# Nanobody changes against a Rhizobium PepSY protein

The target is Propeptide PepSY and peptidase M4 from Rhizobium, or possibly one domain of it: MMIAGSTLTLLLMVAAHSPASADADNRPRHEQDMERQRIRDDVERGVTKSLATLRQIVLARVAGQIVSTKPDREDDRLIYEFRILRDDNRMIEVEVDAASGDILEIENE

The starting nanobody, numbered sequentially along its chain, is: QVQLVESGGGLVQAGGSLRLSCAASGFTVSRGSFAWYRQAPGKEREWVAAIIRDGGSTKYADSVKGRFTISRDNAKNTVYLQMNSLKPEDTAVYYCYVNLEDPYWGQGTQVTVSA

Structure prediction before any mutation:
């Protein structure tokens, strides 16, 4: 789910300002730890490629610097979304299947 | 300091072959994934081929599959692009690229394929 200007909760308020921002960061630490463990386990079993290998695949295809990396688990497959800043300041989004290393999408922003 | 120097470009007749070299210094080639890009006059720079650090697998743009081969020689610290069956459409400046923690580019070498 993409954040589209909805803001979530911080309780209390002071009427002095309006923003907040926030917010996806309230997930329990143990859920984050378990997802990281699943990813490590899958790499160890050879089910998926390591993030280091996936970064190499992506950066060999799209030259630039990775500015964000987001795993996205869709049912039975792990996809990484990389955002890459090119030297001409364009931002490129690349989606990669973590198991195969196949690049599923390259999109200019 | 990381440096990539391409060589081996030149003028060649259609149907001919050329081998480009990308000599690396300041790091060992086994630490990075390498690619070749090319840029023809008036066009955007385009990806041509890559060799991946882990496992050394290779990938190619459709326009060059079966004609071009990227390879790596760790002992000479050099990456190559063997170009066979050259066509006038392959005329471009060819750039070597490596991804280490940052991207690095060579200066480019001109390849001109005459009809």
């Amino acid at each position: 789910m993409m954040i589209a200007g909805s803001t979530l909760t911080l309780l209390l308020m002071v009427a002095a300002h309006s923003p907040a921002s926030a917010d996806a960061d309230n997930r329990p630490r143990h859920e984050q730890d378990m997802e990281r463990q699943r990813i490590r386990d899958d790499v160890e079993r050879g089910v998926t490629k390591s993030l280091a290998t996936l970064r190499q695949i992506v950066l060999a295809r799209v030259a630039g610097q990775i500015v964000s990396t987001k795993p996205d688990r869709e049912d039975d497959r792990l996809i990484y979304e990389f955002r890459i800043l090119r030297d001409d300041n364009r931002m490129i989004e690349v989606e990669v299947d973590a198991a195969s290393g196949d690049i599923l999408e390259i999109e200019n922003e | 300091q990381v440096q990539l120097v391409e060589s081996g470009g030149g003028l060649v007749q259609a149907g001919g072959s050329l081998r480009l070299s990308c000599a690396a210094s300041g790091f060992t080639v086994s630490r990075g994934s390498f690619a070749w890009y090319r840029q023809a006059p008036g066009k955007e720079r385009e990806w041509v081929a890559a060799i991946i650090r882990d496992g050394g697998s290779t990938k190619y743009a459709d326009s060059v599959k079966g004609r071009f081969t990227i390879s790596r020689d760790n002992a000479k610290n050099t990456v190559y692009l063997q170009m066979n069956s050259l066509k006038p459409e392959d005329t471009a400046v060819y750039y070597c690229y490596v991804n280490l923690e940052d991207p690095y580019w060579g200066q480019g070498t001109q390849v001109t394929v005459s009809a």

All structures and effects on binding described here are computed predictions, not measurements.

## S33R/Y97D

The predicted effect of S33R/Y97D is negative. Originally, S33 in the binder's CDR1 hydrogen-bonds to target Q56, while Y97 in CDR3 bonds to the backbone of target L59 and rests on A63. Arginine is much bulkier than serine, aspartate lacks tyrosine's reach, and the candidate has no reliable placement.

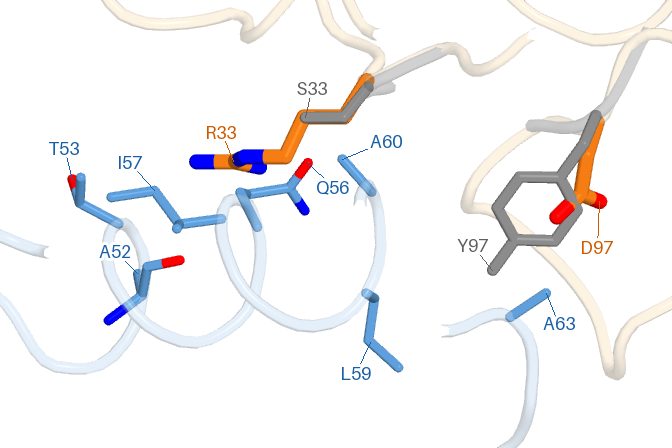
S33R/Y97D overlaid on the earlier pose, with old side chains gray, new ones orange and target residues, including Q56, L59 and A63, blue. Dashes in these pictures mark polar contacts in a single prediction; the description keeps to bonds found in a majority of the models.

## A35G/P103L

With A35G/P103L, the model finds binding less likely. Binder A35 (CDR1) only grazes target A60, as P103 (CDR3) does target G64 and Q65. Both changes free the backbone, which might explain why no clear pose emerges; the faint contacts alone do not.

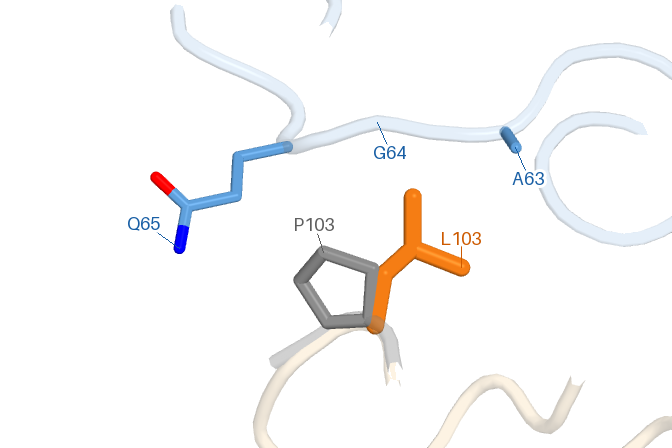
P103L overlaid on the earlier pose, near target A63, G64 and Q65.

## A35W/I52T/R53N/Y97M

A35W/I52T/R53N/Y97M has a negative predicted effect. In CDR2, binder I52 and R53 lie against I57 and Q56 of the target helix, and both become smaller polar residues. Methionine lacks the hydroxyl of Y97, and tryptophan adds bulk near target A60. The pose becomes uncertain, and no single change can be blamed.

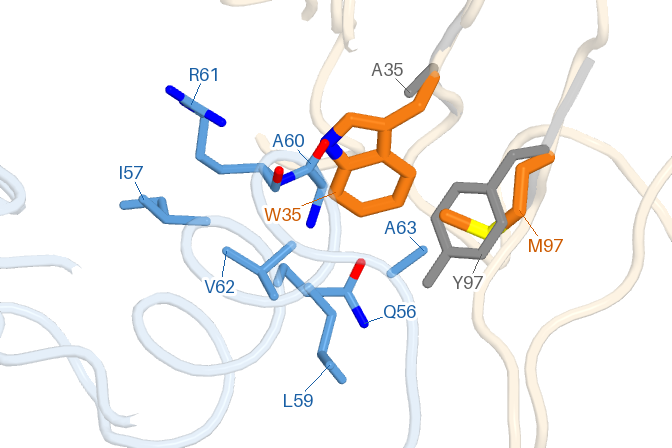
Y97M and A35W overlaid on the earlier pose, near target L59, A60 and A63.

## R53T/D54N

The R53T/D54N candidate is less likely to bind, by the model. Threonine shortens the side chain lying on target Q56, and asparagine neutralizes the CDR2 aspartate that hydrogen-bonds to target T53. Either could loosen this loop's hold, though the new geometry is unresolved.

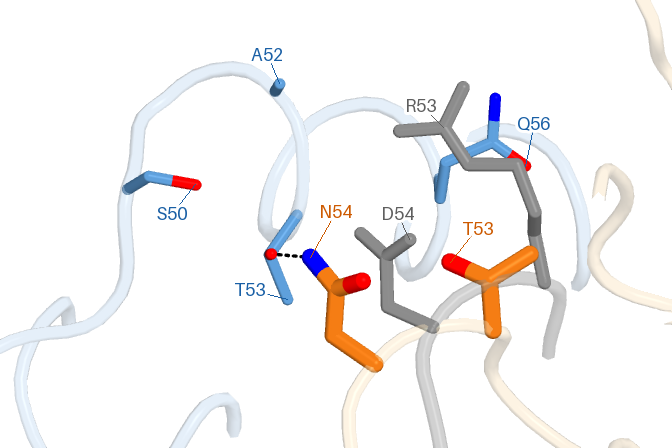
D54N and R53T beside target T53 and Q56.

## A35F/R53H

For A35F/R53H, the prediction is negative. A ring replaces the binder methyl group near target A60, and histidine replaces the flexible arginine along target Q56. Crowding is plausible, but no dependable pose is available to show it.

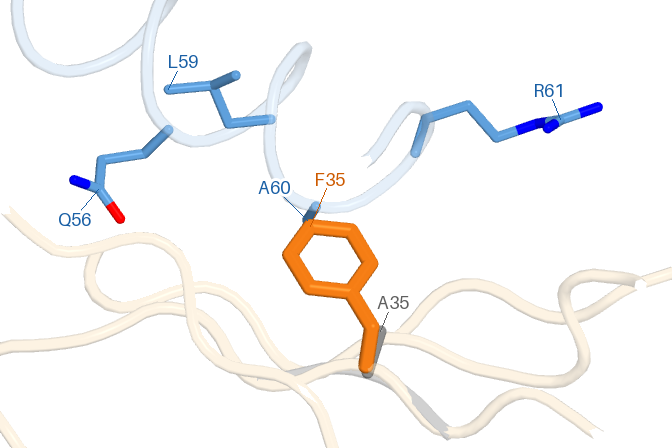
A35F overlaid on the earlier pose, near target L59, A60 and R61.

## A35F/I52A

A35F/I52A makes binding less likely in the model and leaves the docking uncertain. Alanine removes most of the hydrophobic side chain covering target I57, and extra bulk at binder position 35 apparently does not compensate.

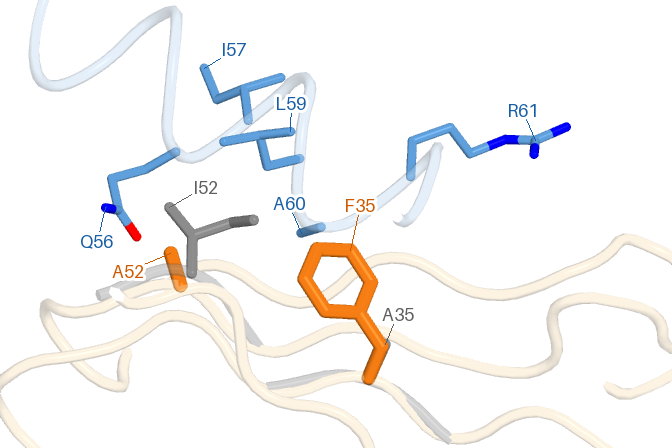
A35F/I52A overlaid on the earlier pose, near target I57 and A60.

## I52V/D54A

I52V/D54A leaves the predicted chance of binding about the same, but the nanobody docks differently. Binder residue 52 moves from target I57 to L85, D87 and N89. Residue 54 trades its hydrogen bond with target T53 for a backbone-to-backbone bond with D87. The candidate therefore says little about how these side chains suit the helix, and the starting sequence remains the best design so far.

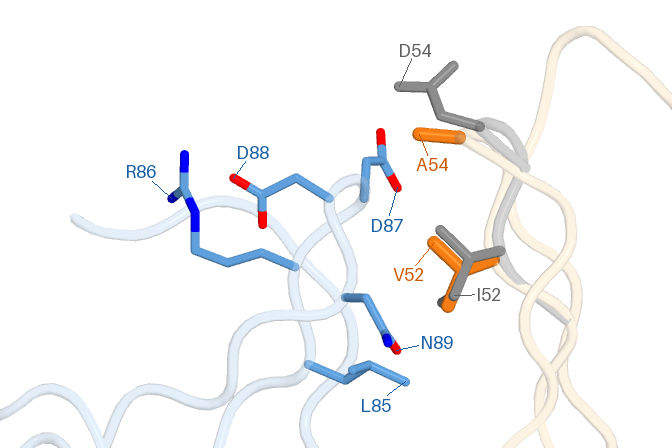
I52V/D54A with the old binder overlaid on the new pose, near target L85, D87 and N89.

## G32T/S33T/A50W/D54Y

The model gives G32T/S33T/A50W/D54Y a negative effect, with no trustworthy pose. All the side chains grow: binder positions 32 and 33 by target Q56, position 50 (CDR2) against A60, and position 54 by T53. Tryptophan may not fit where alanine meets alanine, although its effect is not isolated.

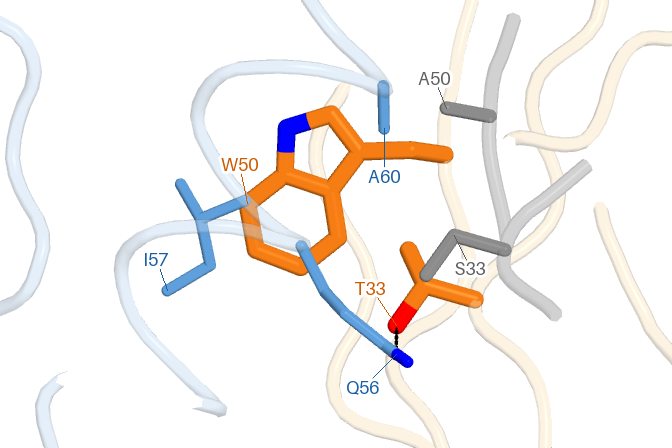
S33T and A50W beside target Q56, I57 and A60.

## S33T/R53E/S57L/K59Q

S33T/R53E/S57L/K59Q is more likely to bind, by the model. Binder T33 keeps a hydrogen bond to target Q56 and, with its added methyl, packs against Q56 and A60. Two CDR2 positions that had no stable contact now engage: L57 lies on target K49 and I57, and Q59 bonds to the backbone of target G101.

Binder E53 only brushes target Q56, and framework W105 loses contact with target A63. The broader coverage probably outweighs these losses. All four changes are carried forward.

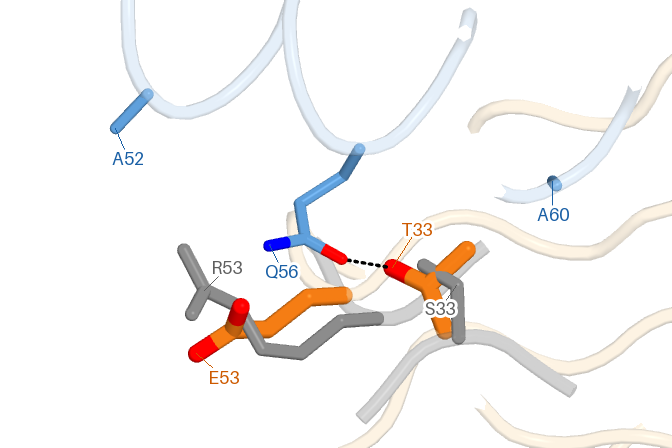
S33T and R53E beside target A52, Q56 and A60.

## Q59R/Y97F

Q59R/Y97F has a strongly negative predicted effect. Arginine replaces the neutral binder amide bonded to target G101. Phenylalanine keeps the ring that sits on target A60 and A63 but lacks the hydroxyl for bonding to the L59 backbone. Either disruption could account for the lack of a settled pose.

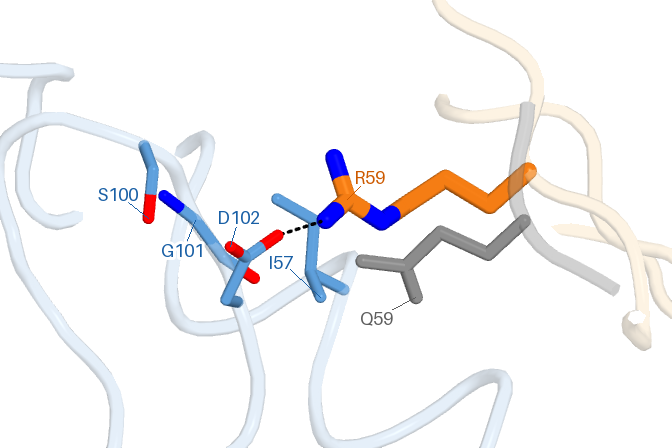
Q59R beside target I57, S100, G101 and D102.

## T33N/Y97V

Binding is less likely for T33N/Y97V, according to the model, and its placement is unclear. Asparagine can hydrogen-bond but lacks the methyl that binder T33 offers target Q56 and A60. Valine has neither the ring nor the hydroxyl that Y97 presents to the end of the target helix.

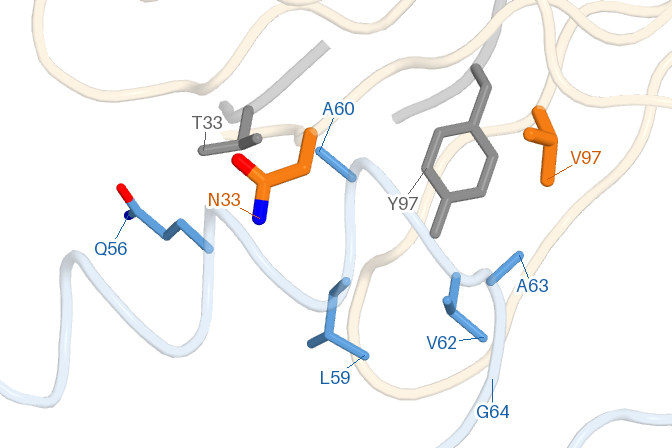
Y97V and T33N beside target Q56, L59, A60 and A63.

## Y97V/D102R

The predicted effect of Y97V/D102R is positive. Binder V97 gives up the bond to target L59 and touches only A63. In CDR3, D102 had hydrogen-bonded to target Q65; R102 instead lies along Q65 and forms a salt bridge with target D87. Framework E44 also pairs with target R90, while binder Q59 loses its bond to G101.

Since Y97V also appears in the preceding, weaker-predicted candidate, the new charge pairs are the likelier source of the gain. Both changes are kept.

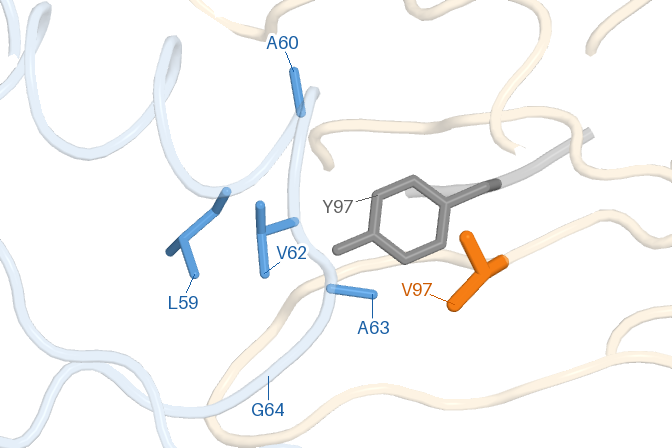
Y97V beside target L59, A60 and A63.

## A50T/I52L/L57I/N99K

A50T/I52L/L57I/N99K is much less likely to bind, by the model. The first three changes reshape the CDR2 surface fitted against target Q56, I57 and A60. The last puts a long, charged lysine in CDR3, where N99 bonds to the backbones of target L59 and G64. No credible pose remains, suggesting that at least one of these sites depends on exact shape.

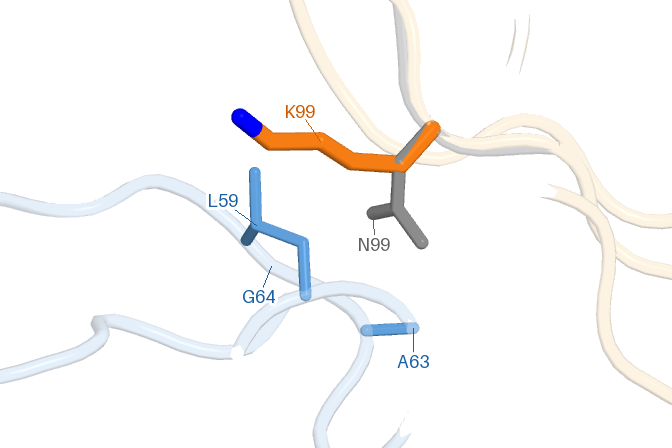
N99K overlaid on the earlier pose, near target L59, A63 and G64.

## G56S/P103K

The model finds a large negative effect for G56S/P103K and cannot place the candidate securely. Binder P103 now nestles against target A63, G64 and D87, and lysine sacrifices its compact, rigid ring. Binder G56 (CDR2) makes no lasting contact, so any cost there may lie in loop geometry.

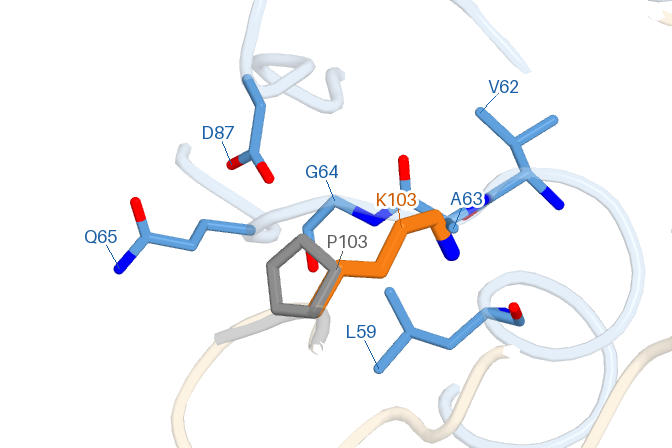
P103K overlaid on the earlier pose, near target A63, G64 and D87.

## G32T/V97Y

With G32T/V97Y, binding is far more likely in the model. Where valine reached only target A63, the restored tyrosine covers L59, A60 and A63 and again bonds to the L59 backbone. Binder E53 also gains a hydrogen bond to target T53, though framework W47 loses one to A60.

Binder position 32 has no persistent contact before or after. Tyrosine is thus the likelier cause, but an indirect contribution from T32 cannot be excluded. This candidate becomes the best design so far.

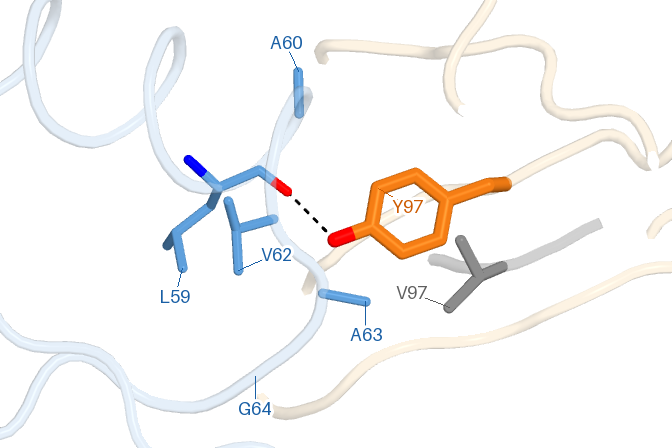
V97Y beside target L59, A60 and A63.

## T33R/Y97N

For T33R/Y97N, the predicted effect is strongly negative. Binder R33 spreads over target Q56, L59 and A60 but loses threonine's hydrogen bond to Q56. N97 scarcely reaches target A63 and makes no bond to L59, and binder E53 leaves target T53. The added packing apparently cannot replace these anchors, and the changes are dropped.

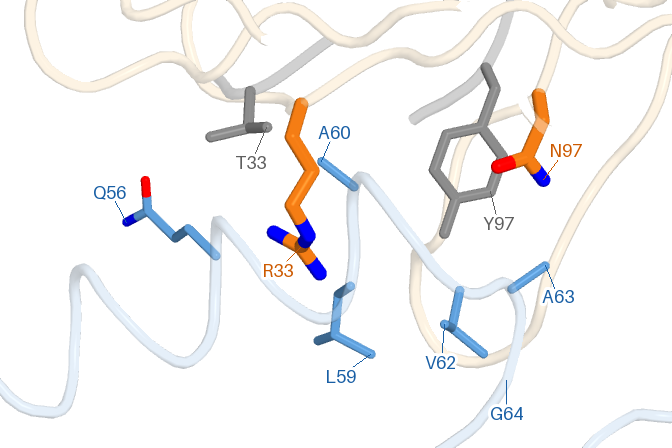
T33R/Y97N beside target Q56, L59, A60 and A63.

## The final design and the target's preferences

The best design overall carries G32T/S33T/R53E/S57L/K59Q/D102R. By the model, it is far more likely to bind than the starting nanobody, and its interface is confidently predicted.

Its sequence is: QVQLVESGGGLVQAGGSLRLSCAASGFTVSRTTFAWYRQAPGKEREWVAAIIEDGGLTQYADSVKGRFTISRDNAKNTVYLQMNSLKPEDTAVYYCYVNLERPYWGQGTQVTVSA

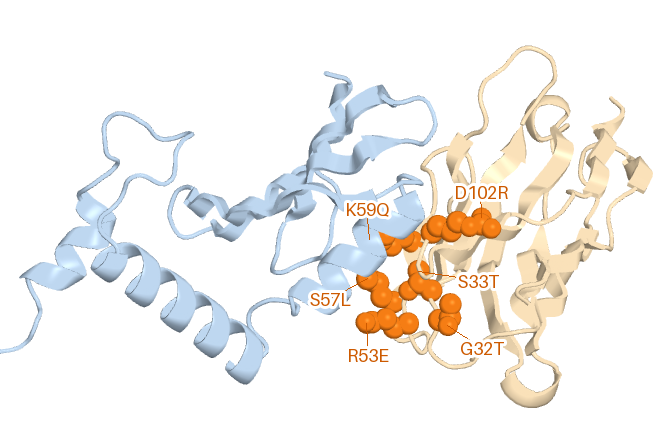
The whole final complex, with the target pale blue, the binder pale orange and side chains that differ from the start as orange spheres.

The predictions favor a binder that covers the target helix from T53 to R61 and the following loop at A63 and G64. At the helix end, they favor tyrosine at binder position 97, combining a ring for packing with a hydroxyl for the target backbone. Valine is tolerated there alongside R102, but tyrosine is present in the best design. Binder Y37 and N99 add backbone hydrogen bonds, W47 rests on target R61, and P103 and W105 cover target A63.

Along the helix, the favored side chains are a small hydroxyl-bearing residue at binder position 33 for target Q56, hydrophobic I52 and L57 for target I57, and a hydrogen-bond acceptor such as E53 for target T53. Binder Q59 reaches the backbone of target G101. R102 accompanies a predicted gain, although its salt bridge is not among the final contacts.

The predictions discourage large aromatics at binder positions 35 and 50, arginine at 33, lysine at 99, short polar residues at 97 and replacement of P103. Because every candidate combines changes, these preferences remain inferences about the individual positions.